Engineer: The target is a response regulatory domain-containing protein from Salibaculum, possibly just one domain of it, and the binder is an 81-residue helical minibinder.

Target sequence: MTPDHTSRTETVDCDGMIVLVVVGMTALRQSYDGGLSGVQFTESAGLAGLLAEGVSPTLVLSPLAGPGFDAVTIAQTLQAAGYRGVYYATTRPLPDPDMVKREVARVAPDVIFDLLLPQDMARLMRSARG

Starting binder: MSEEEEAIYELTYQVAYKFLKAMVYSIKNFKTLLEATYVIIVMLLDELLEEKGGMTQKEIEKKAKEMVKELEKRLKKELNQ

This is the structural model for those sequences.
């Protein structure tokens, strides 16, 4: 499916373009200045609509889980929309981060997914606990 | 500032720096790259500091802006060879 004739300007440029979509961070959205182009906040329920409107971000960010979503459901939405960019999820240290990565890979093989805090987080938190 | 709080700041800075290095060739707009980094820092501080009783949103944003300024300076130095 190629929805490339809805708009003649499919190339990314600085003005008016969304490069980053942030899912599920309501408090941050309210405090964020909002005047900088390139960043779009949404709740998980609105993500599919943004993508269907032609928003094609380079990067999607979310917590690993939040109200009404987790990384698997976000990844499924991205995959279904044909998103091939990067999706990072943030979280506290996990006992088995590779299991999360495998689950996401199974449902969203074309999405480039990673956890921001898998191994480095666990090691540094152990040092801090002393 | 507590030892655990300092460790959280240090961890957040290191994750943000690794993000910058991983994404510098994918997010070509430098301003947008720094905005993404700021968002990541706020997300991490909100999550990690909540375990310690939390910070206000304004305190988190202030710290995040400070970290972004340091990261920007470091990144520009590495890019302006």

What is the site like?

Analyst: It is largely hydrophobic. The binder's first helix lies against target Leu59, Tyr88, Leu116, Met121 and Leu124, while its second covers target Leu28, Tyr32, Leu61, Pro63 and Thr90 and reaches Arg92. All structures and binding outcomes here are computed rather than measured.

Engineer: What does Val15→Thr/Glu51→Asp do to the binder? Val15 packs against target Leu116, and Glu51 forms a salt bridge with target Arg92.

Analyst: The pair is predicted to strengthen binding, and this mutant becomes the current lead. Thr15 keeps the Leu116 contact, probably because it is shaped like valine, while the shorter Asp51 has no steady partner. Binder Ala7 now reaches target Met125. Neither substitution can be credited alone.

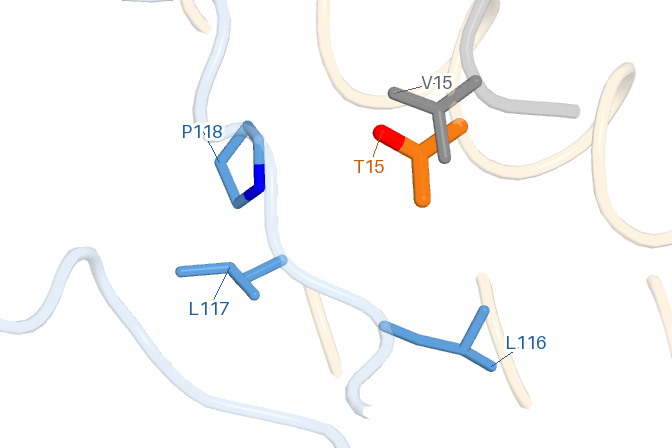
Val15→Thr beside target Leu116, Leu117 and Pro118, with the old side chain gray, the new one orange and target residues blue. The close-ups each come from a single predicted structure, whose polar contacts are dashed; the text counts only contacts that most of the models share.

Engineer: And Ile8→Leu/Val42→Gly/Met43→Phe? Ile8 grazes target Met121, Val42 rests on Leu28, and Met43 lies against Ser62, Pro63 and Thr90.

Analyst: The modelled interface deteriorates. Leu8 packs on target Met121, but Gly42 nearly loses Leu28, and Phe43 trades Ser62 for Met25. Glycine removes packing and destabilizes helices, which may explain the loss.

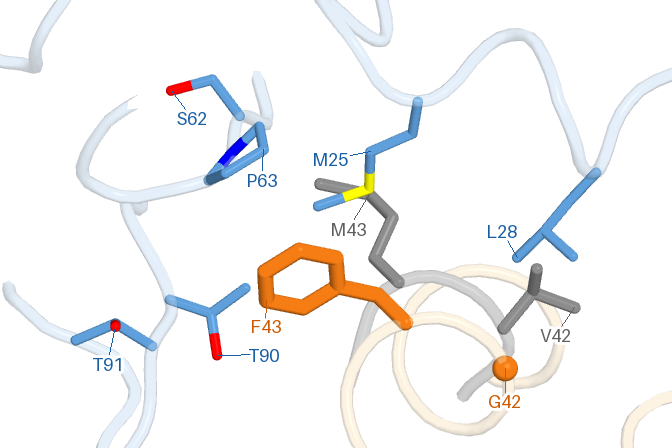
Met43→Phe and Val42→Gly with target Met25, Leu28, Pro63 and Thr90.

Engineer: What about Phe19→Leu/Lys65→Thr? Phe19 sits on target Leu59, Tyr88 and Leu116, and Lys65 on Tyr32.

Analyst: That brings a large predicted loss. Leu19 no longer reaches target Leu59, and Thr65 leaves Tyr32. Leucine may be too small for the space the ring fills.

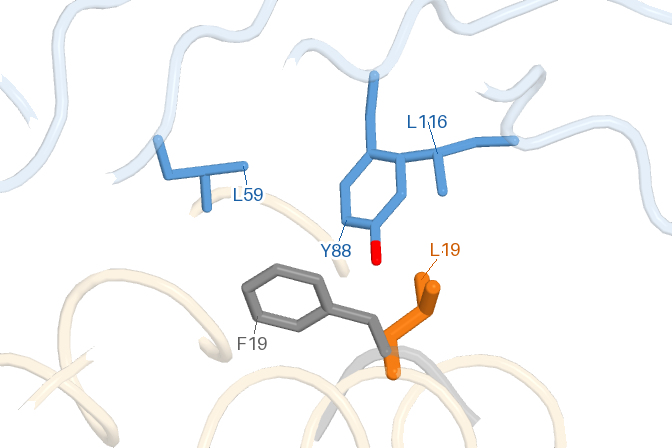
Phe19→Leu with target Leu59, Tyr88 and Leu116.

Engineer: In Asn29→Arg/Glu61→Gln, the original asparagine hydrogen-bonds to target Asp15, and the glutamate brushes Ala27 and Gln30. What happens?

Analyst: Binding is predicted to weaken. Arg29 hardly touches target Asp15 despite their opposite charges, and Gln61 only skims Ser31 and Tyr32. The lost hydrogen bond could contribute, as could binder Lys65 and Val68 leaving target Tyr32.

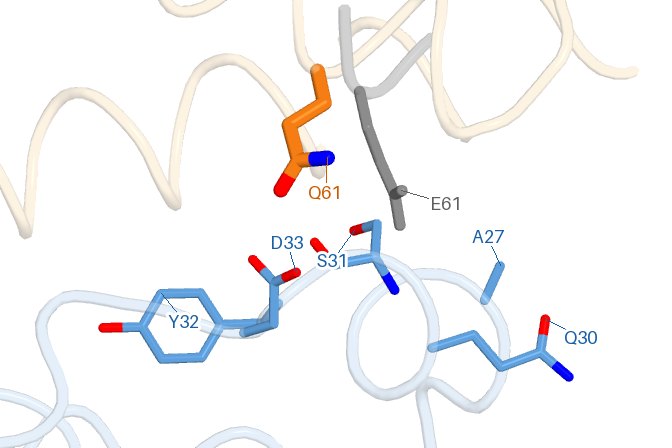
Glu61→Gln near target Ala27, Gln30, Ser31 and Tyr32.

Engineer: How does Glu10→Gln/Phe19→Glu/Glu35→His fare? Glu10 touches target Leu124, and Phe19 its hydrophobic patch. Glu35 packs on target Tyr32 and Leu36 and hydrogen-bonds to the backbone of Ser37 and Gly38.

Analyst: It is predicted to impair binding. Gln10 loses its contact, Glu19 loses target Leu59, and His35 touches Tyr32 and Ser37 without the backbone bonds. Both those missing bonds and a charge among hydrophobic residues are plausible costs.

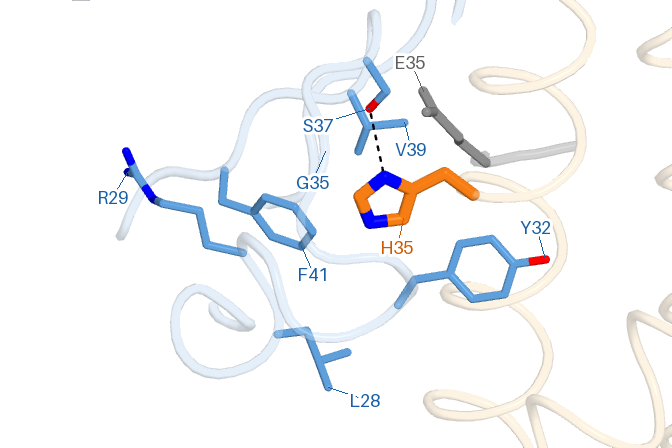
Glu35→His with target Tyr32, Gly35 and Ser37.

Engineer: And Glu3→Asp/Leu48→Trp? Glu3 makes a salt bridge with target Arg129, and Leu48 lies on Arg92 and Pro118.

Analyst: The result is a predicted loss. Trp48 keeps those partners, adds target Leu117 and hydrogen-bonds to the Thr91 backbone, but Asp3 drops the salt bridge. The added contacts may not repay that, or the ring may fit awkwardly.

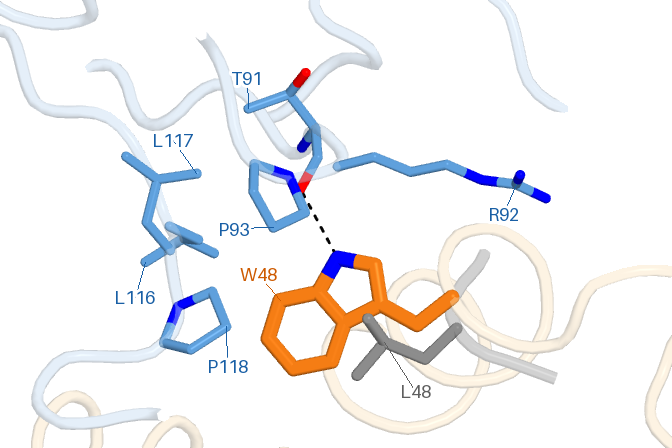
Leu48→Trp with target Thr91, Arg92, Leu117 and Pro118.

Engineer: What of Thr15→Asn/Val39→Gly/Leu48→Tyr? Thr15 contacts target Leu116, binder Val39 lightly touches Val22, Leu36, Phe41 and Leu61, and Leu48 meets Arg92 and Pro118.

Analyst: The modelled interface deteriorates sharply, and the binder cannot be placed reliably, so there are no new contacts to interpret. A glycine within the second helix is one suspect among three.

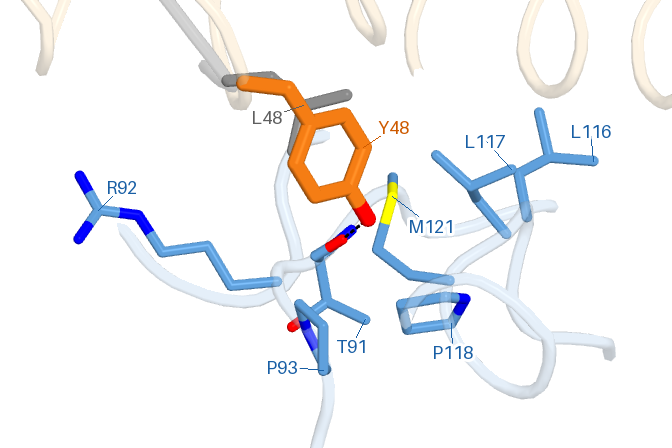
Leu48→Tyr with target Arg92, Pro118 and Met121.

Engineer: Take Ile27→Phe/Tyr38→Gln/Met43→His. Ile27 skims target Thr58 and Leu59, Tyr38 packs on Ser31 and Tyr32, and Met43 on Ser62, Pro63 and Thr90.

Analyst: Binding is predicted to weaken greatly. Phe27 reaches target Val19, Gln38 barely meets Tyr32, and His43 hydrogen-bonds to Thr90 while exchanging Ser62 for Met25. A rigid polar ring may suit that pocket less well than flexible methionine.

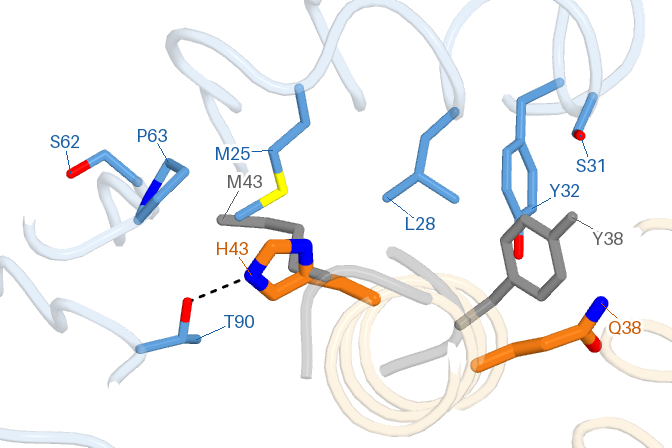
Met43→His and Tyr38→Gln with target Met25, Tyr32, Pro63 and Thr90.

Engineer: What about Phe19→Leu/Gln57→Glu? Phe19 spans target Leu59, Tyr88 and Leu116, while Gln57 has no lasting contact.

Analyst: The predicted loss is large. Leu19 retains only target Tyr88, and binder Ile40 and Met43 lose target Leu116 and Pro63 respectively. Glu57 stays off the target, so the missing aromatic ring is the likelier cause, consistent with the earlier Leu19 mutant.

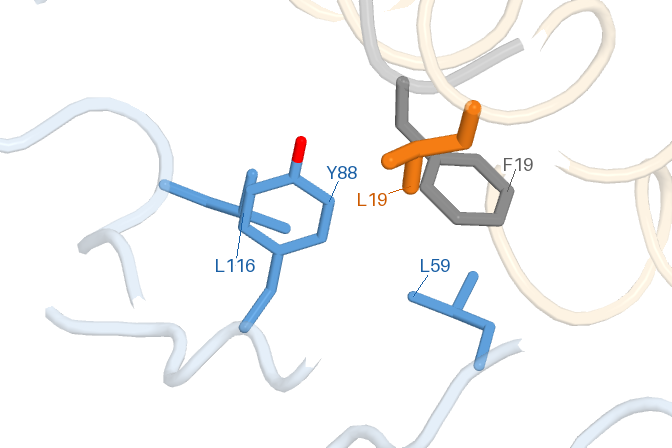
Phe19→Leu beside target Leu59, Tyr88 and Leu116.

Engineer: And Leu11→Ala/Ser26→Arg/Glu61→Lys? Leu11 packs on target Pro118, Met121 and Leu124, Ser26 grazes Thr58, and Glu61 brushes Ala27 and Gln30.

Analyst: The modelled interface improves, making this the current lead. Ala11 keeps target Pro118 and Met121, Arg26 lays its long side chain on Val86, and Lys61 has no steady contact. Binder Ile8 now packs on target Met121, perhaps because alanine lets the helix settle closer, though the three effects cannot be separated.

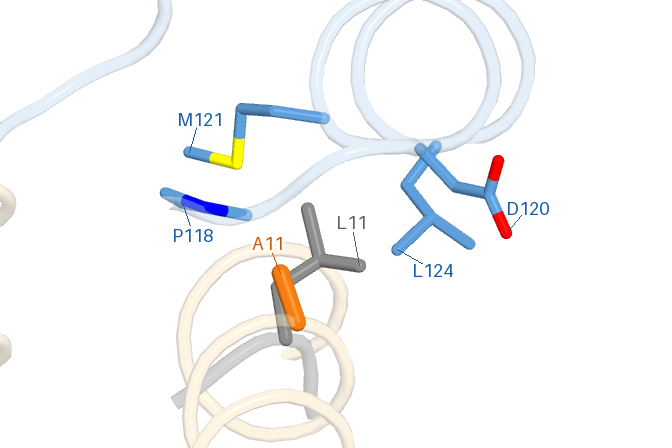
Leu11→Ala with target Pro118, Met121 and Leu124.

Engineer: From that lead, what does Met43→Asp/Val68→Asp do? Met43 still meets target Ser62, Pro63 and Thr90, and Val68 now has no regular partner.

Analyst: It is predicted to impair binding. Asp43 touches target Met25 and hydrogen-bonds to Thr90 but loses Ser62 and Pro63, while Asp68 remains unengaged. The bond probably cannot pay for burying a charge and shortening the side chain.

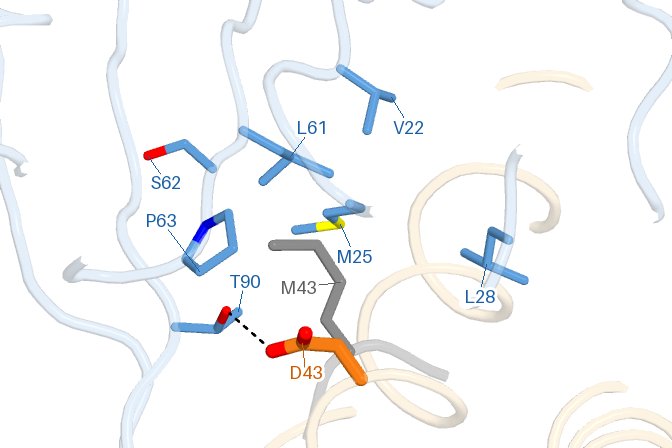
Met43→Asp with target Met25, Ser62, Pro63 and Thr90.

Engineer: How about Lys31→Leu/Lys65→Glu? Lys31 hydrogen-bonds to target Ser37, and Lys65 lightly touches Tyr32 and Asp33.

Analyst: Predicted binding weakens. Neither new residue holds a contact, and binder Glu35 switches from the backbone of target Ser37 and Gly38 to Tyr32. Lys31 may help organize the polar bonds to that loop, which leucine's side chain cannot do.

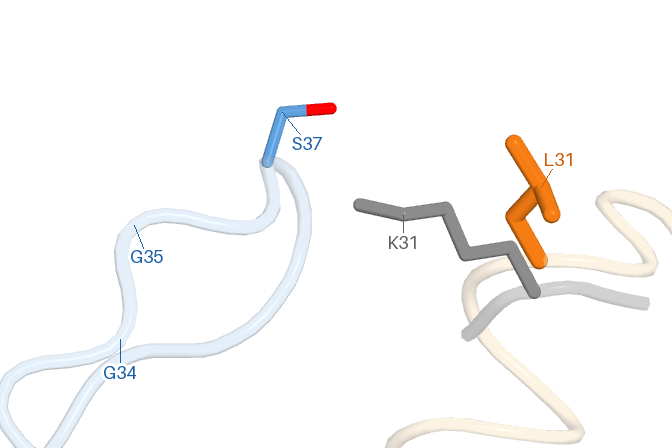
Lys31→Leu near target Gly34, Gly35 and Ser37.

Engineer: And Ala11→Val/Met23→Tyr? Ala11 sits on target Pro118 and Met121, and Met23 on Leu59, Val86 and Tyr88.

Analyst: The modelled interface deteriorates severely. Val11 trades target Pro118 for Leu124, and Tyr23 loses Leu59. Binder Phe19 and Arg26 also lose target Leu116 and Val86 respectively, suggesting that added bulk displaces the first helix.

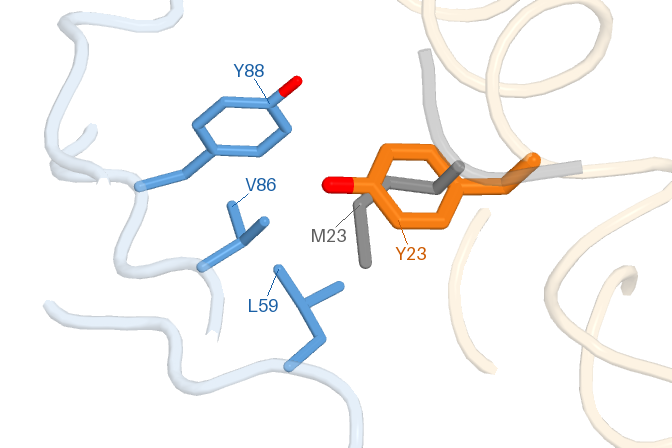
Met23→Tyr with target Leu59, Val86 and Tyr88.

Engineer: What happens with Tyr38→Arg/Val39→Ala/Lys65→Ile? Tyr38 rests on target Tyr32, binder Val39 skims Leu28, Leu36, Phe41 and Leu61, and Lys65 grazes Tyr32 and Asp33.

Analyst: A large loss is predicted. Arg38 still packs on target Tyr32, Ala39 hydrogen-bonds to it through the backbone, and Ile65 makes no steady contact. Valine's light contacts may add up to useful filling, as the earlier Gly39 mutant also hints.

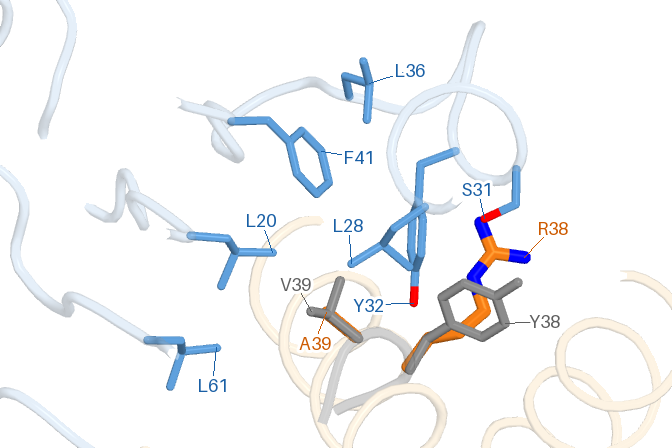
Val39→Ala and Tyr38→Arg with target Leu28, Tyr32, Leu36, Phe41 and Leu61.

Engineer: And Ala11→Val/Ile27→His? Ala11 contacts target Pro118 and Met121, while Ile27 brushes Val19, Thr58 and Leu59.

Analyst: This mutant is predicted to weaken binding. Val11 adds target Leu124 and His27 moves to Met17, but binder Ile8 loses target Met121 and binder Met23 loses Val86. Valine may prop the helix away. The milder loss here suggests Tyr23 contributed to the previous Val11 result.

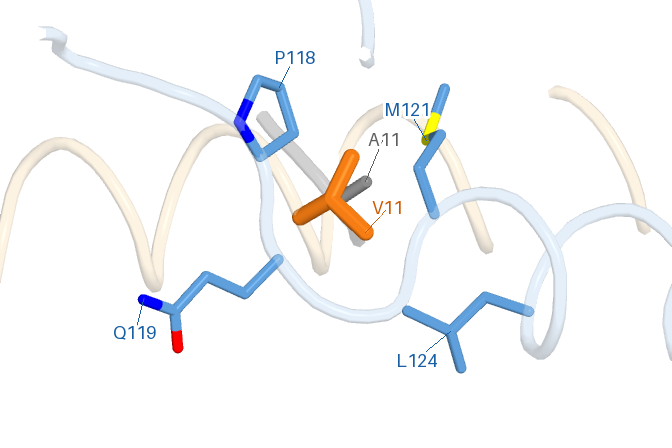
Ala11→Val with target Pro118, Met121 and Leu124.

Engineer: What about Thr32→Ser/Tyr38→Gln? Thr32 touches target Gly38, and Tyr38 packs on target Tyr32.

Analyst: Predicted binding is essentially unchanged, and the current lead stays. Ser32 meets target Val19, and Gln38 both packs on and hydrogen-bonds to Tyr32, though binder Lys31 loses target Ser37. That points toward Phe27 or His43 as the main cost in the earlier Gln38 mutant.

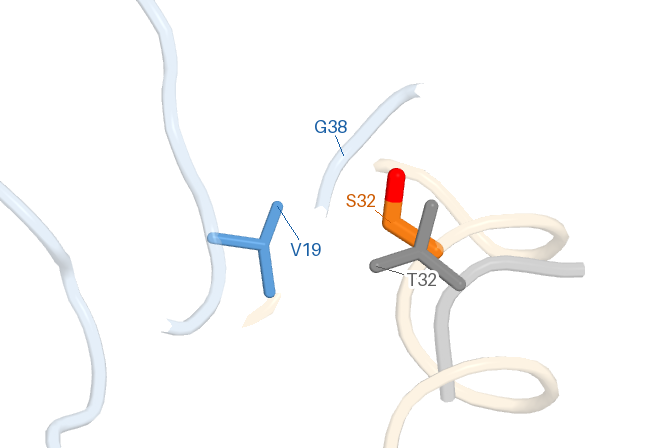
Thr32→Ser with target Val19 and Gly38.

Engineer: Consider Ala11→Arg/Thr32→Val/Val68→Leu. Ala11 lies on target Pro118 and Met121, Thr32 on Gly38, and Val68 has no stable contact.

Analyst: It is predicted to impair binding heavily. Arg11 keeps alanine's partners, Val32 shifts to target Val19, and Leu68 stays clear. Binder Ile8 again loses target Met121, so a long charged residue may crowd this hydrophobic spot.

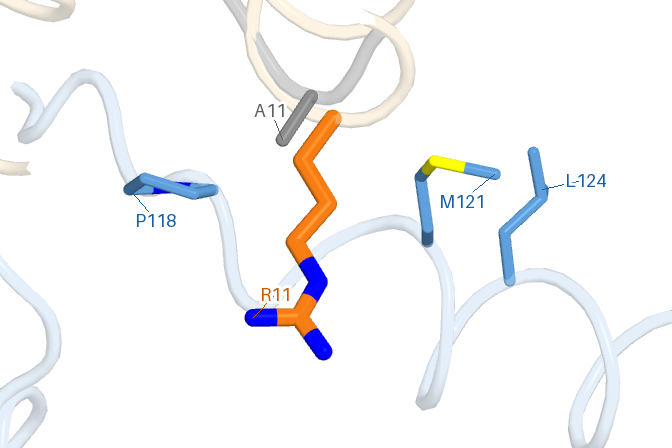
Ala11→Arg with target Pro118, Met121 and Leu124.

Engineer: And Ala11→Met/Arg26→Ser/Lys61→Glu, which restores two starting residues? Ala11 touches target Pro118 and Met121, Arg26 covers Val86, and Lys61 has no steady partner.

Analyst: The modelled interface deteriorates. Met11 adds target Leu124 and Glu61 hydrogen-bonds to Ser31, but Ser26 gives up Val86 and binder Ile8 leaves target Met121. Both the bulk at position 11 and the loss of arginine's reach could matter.

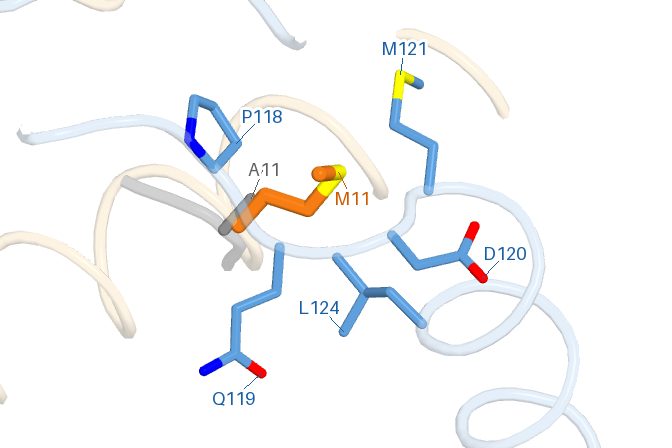
Ala11→Met with target Pro118, Met121 and Leu124.

Engineer: What does Phe19→Ile/Ile27→Met/Gln57→Phe give? Phe19 packs on target Leu59, Tyr88 and Leu116, Ile27 skims Val19, Thr58 and Leu59, and Gln57 is unengaged.

Analyst: It gives a predicted loss. Met27 packs more fully on isoleucine's partners and Phe57 reaches target Ala27, yet Ile19 loses Leu59, like every replacement for Phe19. The added contacts apparently do not make up for the ring.

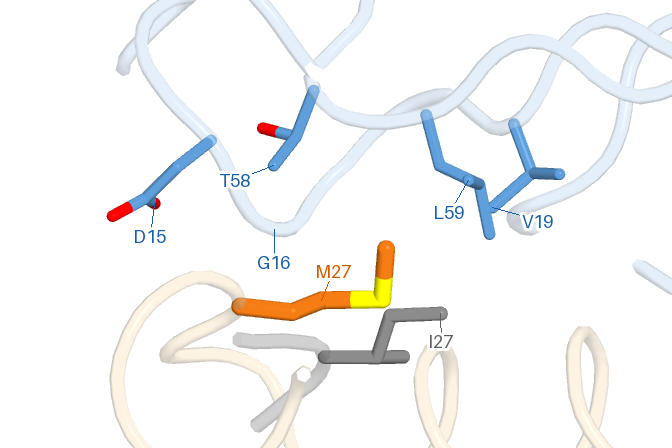
Ile27→Met with target Val19, Thr58 and Leu59.

Engineer: Which design comes out best overall?

Analyst: The one carrying Leu11→Ala/Val15→Thr/Ser26→Arg/Glu51→Asp/Glu61→Lys. Its modelled interface is confident and far better than the starting one.

Final binder: MSEEEEAIYEATYQTAYKFLKAMVYRIKNFKTLLEATYVIIVMLLDELLEDKGGMTQKEIKKKAKEMVKELEKRLKKELNQ

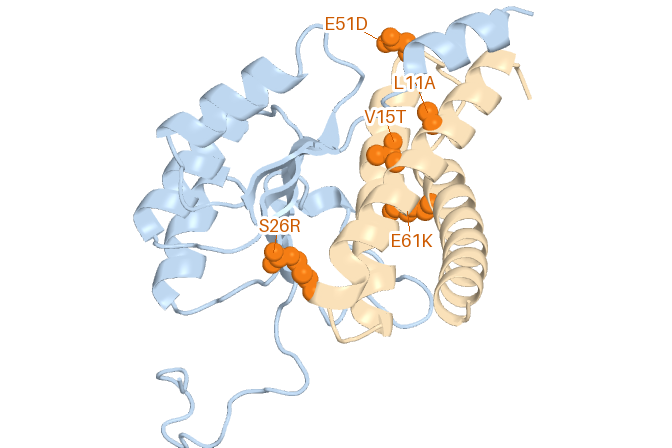
The final complex, with the target pale blue, the binder pale orange and side chains that differ from the start as orange spheres.

Engineer: So what does this target want from a binder?

Analyst: With the caution that substitutions always came in groups, the predictions favor aromatic Phe19 and flexible Met23 over the target's Leu59 and Tyr88 patch. Along that helix they favor small Ala11, with Ile8 on target Met121, and Arg26 reaching target Val86. Thr15 packs on target Leu116 and, in the final model, hydrogen-bonds to the Leu117 backbone.

On the second helix they favor hydrophobic Val39, Ile40, Val42, Met43 and Leu48, with Met43 against target Pro63 and Thr90. Polar residues belong at the edges: Lys31 and Glu35 bond to the target's Ser37 loop, and Glu47 pairs with target Arg92. Binder positions 32 and 38 appear to tolerate serine and glutamine together.

The predictions argue against bulk at binder position 11, losing the ring at 19, rings at 23 or 43, charge at 19 or 43, and shrinking 39 or 42. Extra contacts often accompany a predicted loss when existing packing gives way.